Student: An arginine, side by side with an oppositely charged glutamate on a helix, marks our site on the DUF1330 domain-containing protein from Gordonia sp.

The target sequence is: MELCCLIWATQGNAEGATEYEDEVLALLPDYGGEVVARAIGPGLDDMPHETQFLRLPDQQSLDAYLGDPRRLELNDQREELIERTIVYPVRVTGHR

The starting antibody Fv is: VH: EVQLVQSGAEVKKPGESLRISCKGSGYRFTKYWITWVRQMPGKGLEWMGRIDPFILDTNYSPSFQGHVTISADKSISTAYLQWSSLKASDTAMYYCARDLADDIPALGYWGQGTLVTVSS VL: DIQMTQSPSSLSASVGDRVTITCRASQSIGNSLNWYQQKPGKAPKLLIYAASTLQSGVPSRFSGSGSGTDFTLTISSLQPEDFATYYCQQDGLLTPGTFGQGTKVEIK

How do they meet?

Tutor: Every structure here is modeled, so read each effect on binding as a prediction, not a measurement. Numbering is sequential along each chain; antibody residues are marked VH or VL, and the rest are the target's. That arginine, Arg78, pairs with VH Asp102 and VH Asp103, while VL reaches Leu62, Leu66, Leu72 and Val87.

Student: What does VH K31G+Y32R+D52G with VL I29V do?

Tutor: The calculation disfavors it, and no reliable pose emerges. The glycines remove side chains that formed salt bridges to Glu79 and Arg84, a plausible cost.

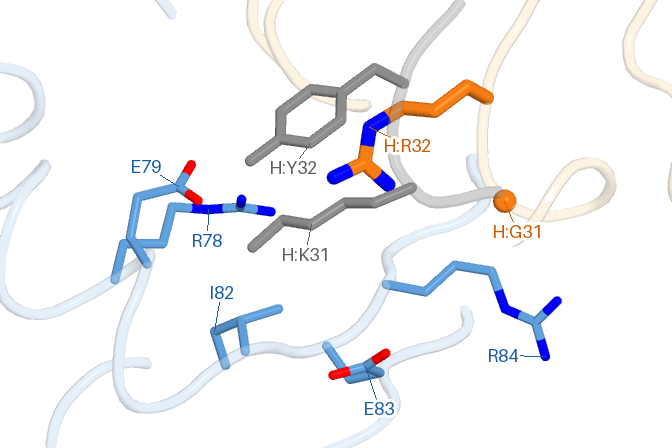
VH K31G+Y32R near Glu79 and Glu83, with old side chains gray, new ones orange and target residues blue. Throughout, dashed lines are the polar contacts of just the one model drawn; the description keeps to bonds found in a majority of the models.

Student: And VH Y32W+D102T?

Tutor: Strongly disfavored. The original residues hydrogen-bond to Glu79 and the Thr85 backbone, and the aspartate pairs with Arg78. Disturbing these may matter, but the new pose is too uncertain to tell.

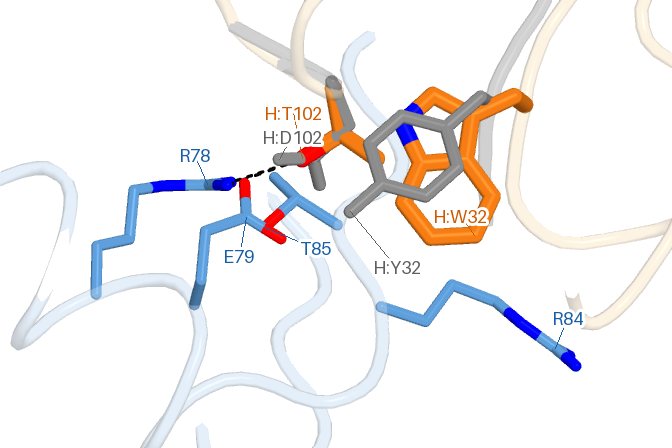
VH Y32W+D102T beside Arg78, Glu79 and Thr85.

Student: What about VH F54Y+D103G?

Tutor: This is also strongly disfavored, without a dependable structure. VH Phe54 lay against Trp8, Arg84 and Ile86, and VH Asp103 paired with Arg71 and Arg78. Glycine may leave a gap and loosen the loop.

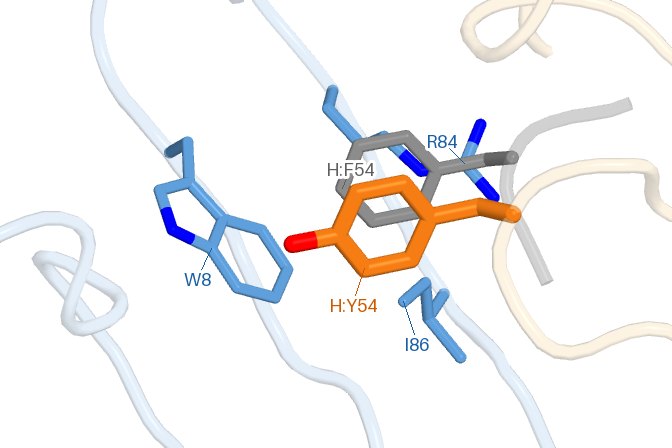
VH F54Y near Trp8, Arg84 and Ile86.

Student: How does VH F54W with VL T53R fare?

Tutor: The calculation is indifferent, so the starting design stays. The tryptophan keeps Trp8 and Arg84 but loses Ile86, and the arginine rests on Leu72 as threonine did.

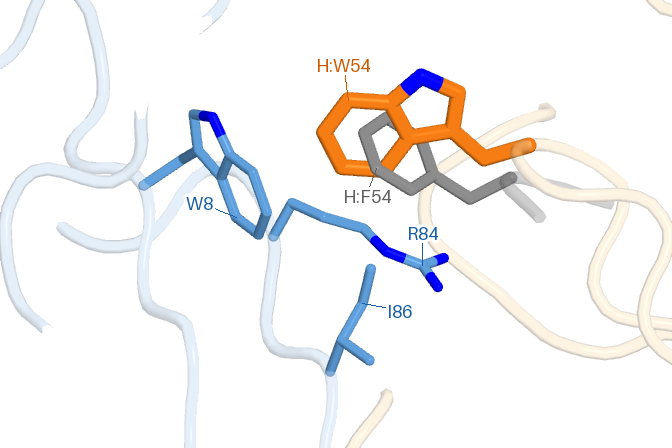
VH F54W near Trp8, Arg84 and Ile86.

Student: And VH A101K with VL T95Y?

Tutor: About level, and not retained. The lysine settles against Asn75 and the tyrosine adds a hydrogen bond to Asp63, perhaps offset by VH Asp102 losing its bond to the Thr85 backbone.

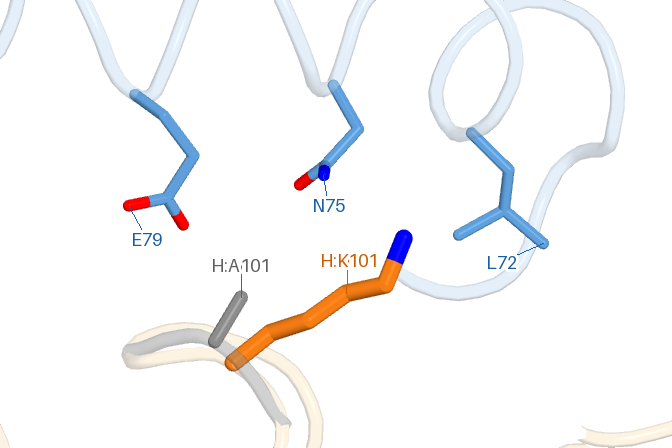
VH A101K beside Leu72, Asn75 and Glu79.

Student: What comes of VH R28K with VL Y49E?

Tutor: The calculation strongly disfavors the pair and cannot place the antibody reliably. VH Arg28 engaged Glu83 and the Glu79 backbone, while framework residue VL Tyr49 covered Leu72. A charged glutamate probably suits that leucine poorly.

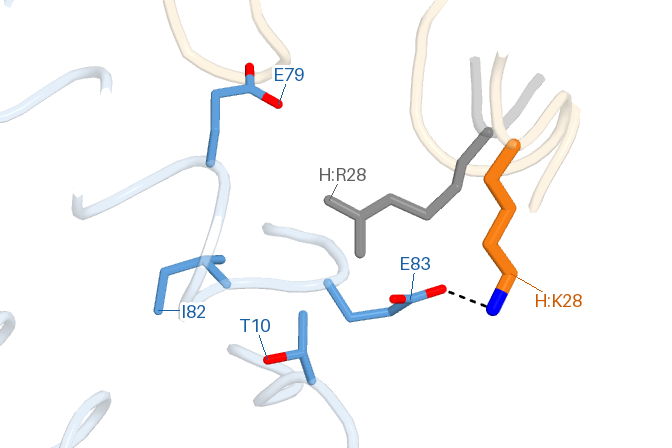
VH R28K near Glu79 and Glu83.

Student: And VH F54D+D103I?

Tutor: This round is favored and becomes the best design so far. In CDR-H2, VH Asp54 trades aromatic packing for a salt bridge to Arg84, although VH Thr30 loses its backbone bond there. In CDR-H3, VH Ile103 gives up the salt bridges to Arg71 and Arg78 but lies against Arg78 and Thr85. Arginine offers both a charged tip and a hydrocarbon stem, so either substitution could be helping.

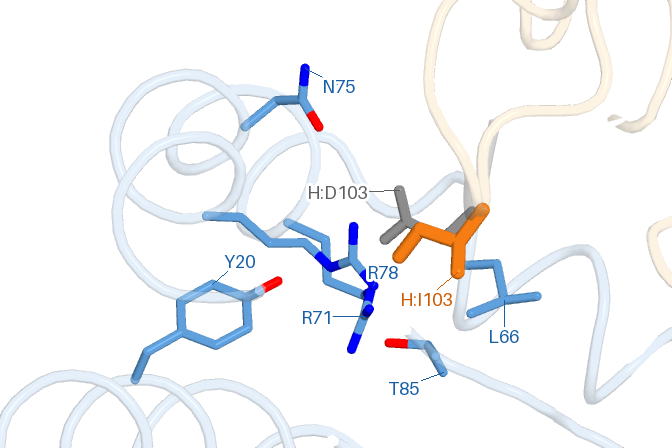
VH D103I among Leu66, Arg71, Arg78 and Thr85.

Student: From there, what about VH K31M with VL T53Y?

Tutor: It is strongly disfavored, with no trustworthy pose. Methionine cannot keep the lysine's salt bridge to Glu79, and tyrosine might crowd Leu72, where threonine sat.

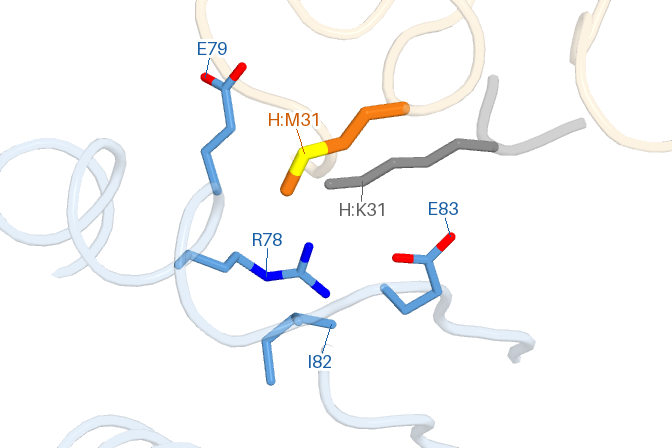
VH K31M near Glu79, Ile82 and Glu83.

Student: And VH D102Q with VL G30I?

Tutor: The calculation favors them, and both carry forward. Glutamine exchanges the Arg78 salt bridge for a hydrogen bond, removes a negative charge near Glu79, and bonds to Thr85 and the Glu83 backbone. In CDR-L1, isoleucine covers Gln60 and Ala64, where glycine only grazed Gln60. Their separate contributions are unknown.

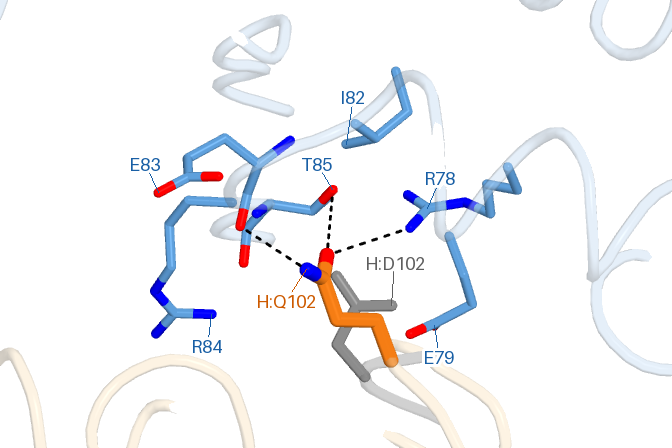
VH D102Q among Arg78, Glu79, Glu83 and Thr85.

Student: What happens with VL L93Y+L94H?

Tutor: That pair is disfavored. Tyrosine preserves the packing against Leu66 and Val87, but histidine leaves Leu62 and only brushes Val87, suggesting poorer cover of this nonpolar patch. CDR-H3 also loses some contact with Thr85.

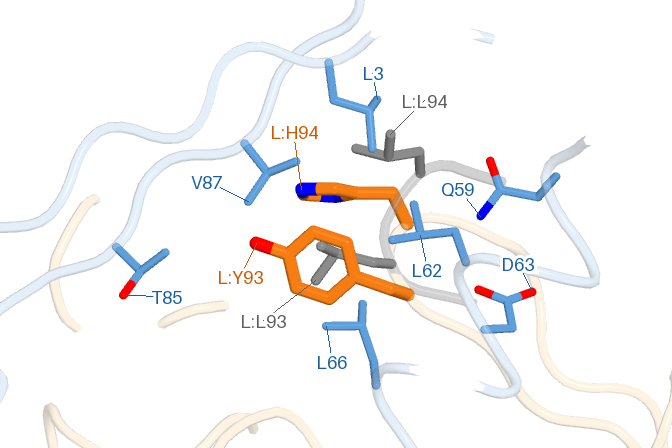
VL L93Y+L94H near Leu62, Leu66 and Val87.

Student: And VH R28K with VL L93F?

Tutor: Disfavored, although both new residues keep their predecessors' contacts. The cost may be indirect: VL Leu94 loses Leu62, VH Ile103 loses Thr85, and VH Gln102 loses its bond to that threonine's backbone.

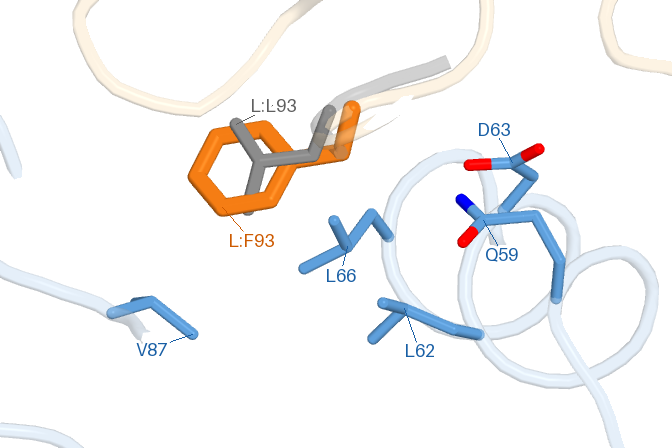
VL L93F beside Asp63, Leu66 and Val87.

Student: How about VH Y32F with VL G92N?

Tutor: The calculation disfavors this heavily. Phenylalanine lacks the hydroxyl that can bond to Glu79, and neighboring VH Lys31 loses its salt bridge there too. The asparagine's new contact with Gln59 apparently cannot compensate.

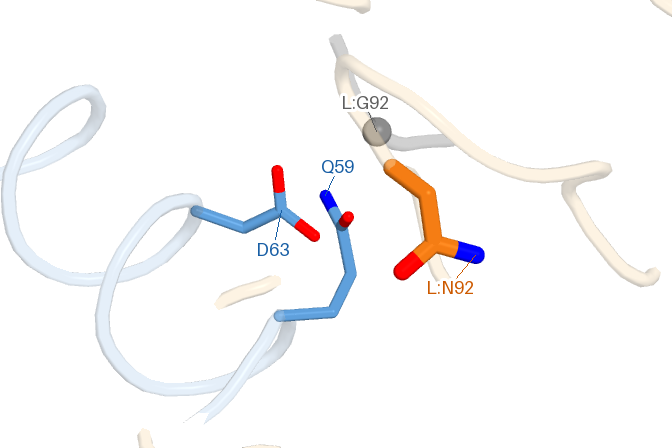
VL G92N near Gln59 and Asp63.

Student: And VH D54W with VL I29H+I30L+L93P?

Tutor: Strongly disfavored. Tryptophan reaches Trp8 but forfeits the Arg84 salt bridge, and VL Leu30 slips off Gln60 and Ala64. Proline, which has no backbone NH, loses the bond to Asp63 and most of the packing. Any of these could contribute.

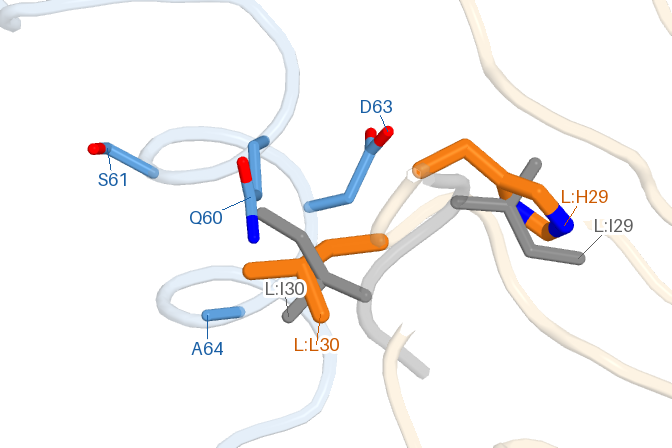
VL I29H+I30L near Gln60, Asp63 and Ala64, with the old binder laid onto the new pose.

Student: What does VL I30L+T53S do?

Tutor: It is disfavored by the calculation. Leucine still covers Gln60 and Ala64, but serine hardly reaches Leu72, so threonine's methyl group may matter. VH Gln102 also loses its bond to the Thr85 backbone.

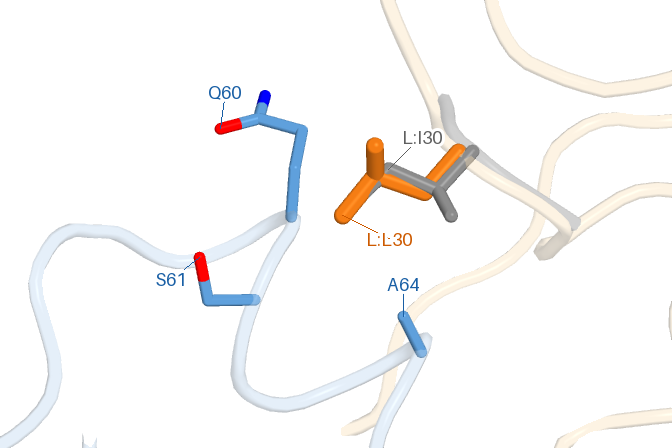
VL I30L beside Gln60, Ser61 and Ala64.

Student: And VH K31N+D52E+Q102K with VL L93R?

Tutor: This set is strongly disfavored, and its pose is unreliable. Plausibly, losing VH Lys31's bridge to Glu79 hurts, as does placing positive charges near Arg78 and nonpolar Leu66 and Val87.

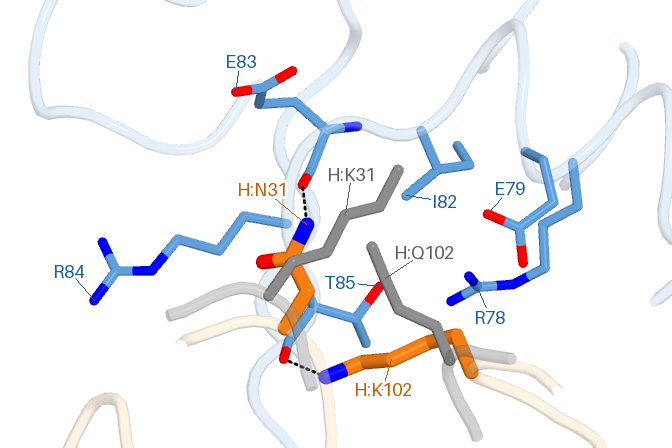
VH K31N+Q102K near Arg78, Glu79 and Glu83.

Student: What about VH W33K+D52N+D99T+Q102D?

Tutor: The calculation favors it, making it the best design so far. The restored VH Asp102 regains its Arg78 salt bridge and bonds to Thr85, but again sits near negative Glu79, and VH Ile103 loses Thr85. The other substituted positions make no steady target contact before or after, so the contacts do not readily explain the gain.

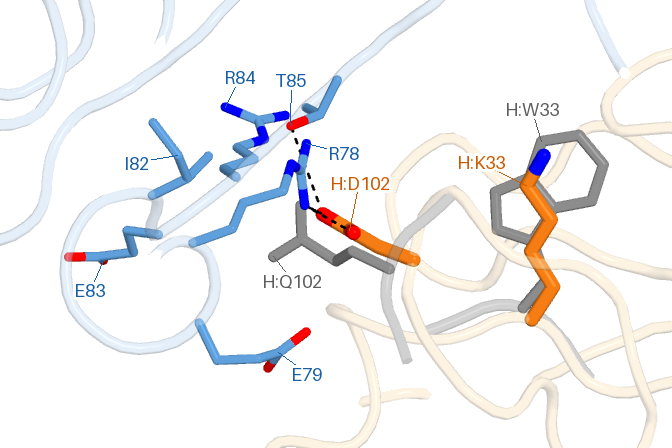
VH W33K+Q102D with Arg78, Glu79, Arg84 and Thr85.

Student: And VH I103V with VL I29T+L93I+L94H?

Tutor: Strongly disfavored. The shorter VH Val103 loses Leu66, VL Ile93 loses Leu66 and Val87, and VL His94 leaves Val87. New hydrogen bonds to Asp63 seem not to repay the lost nonpolar packing.

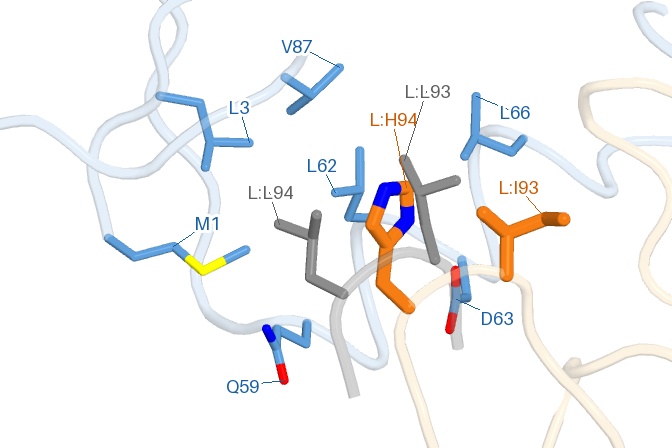
VL L93I+L94H among Leu62, Asp63, Leu66 and Val87.

Student: Which design comes out best overall?

Tutor: The one carrying VH W33K+D52N+F54D+D99T+D103I and VL G30I, with VH position 102 back at aspartate. The calculation strongly favors it over the start and models its interface confidently.

Its sequence is: VH: EVQLVQSGAEVKKPGESLRISCKGSGYRFTKYKITWVRQMPGKGLEWMGRINPDILDTNYSPSFQGHVTISADKSISTAYLQWSSLKASDTAMYYCARTLADIIPALGYWGQGTLVTVSS VL: DIQMTQSPSSLSASVGDRVTITCRASQSIINSLNWYQQKPGKAPKLLIYAASTLQSGVPSRFSGSGSGTDFTLTISSLQPEDFATYYCQQDGLLTPGTFGQGTKVEIK

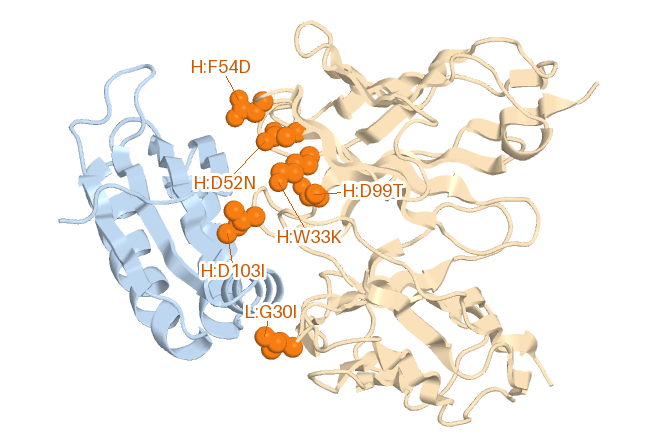
The final complex, with the target pale blue, the binder pale orange and side chains that differ from the start as orange spheres.

Student: So what does this target want from a binder?

Tutor: Substitutions always come in groups here, so individual preferences are inferred. The predictions favor polar partners for the charged patch: VH Lys31 and VH Tyr32 for Glu79, VH Asp54 for Arg84, and aspartate or glutamine at VH 102 for Arg78 and Thr85, with VH Arg28 against Glu83.

Alongside, they favor closely fitting nonpolar groups: VH Ile103 against Leu66 and Arg78, VL Ile30 over Gln60 and Ala64, VL Leu93 and VL Leu94 across Leu62, Leu66 and Val87, and VL Tyr49 and VL Thr53 on Leu72. They disfavor designs that remove Glu79's partners, put lysine at VH 102 or replace the CDR-L3 leucines, even when new hydrogen bonds appear.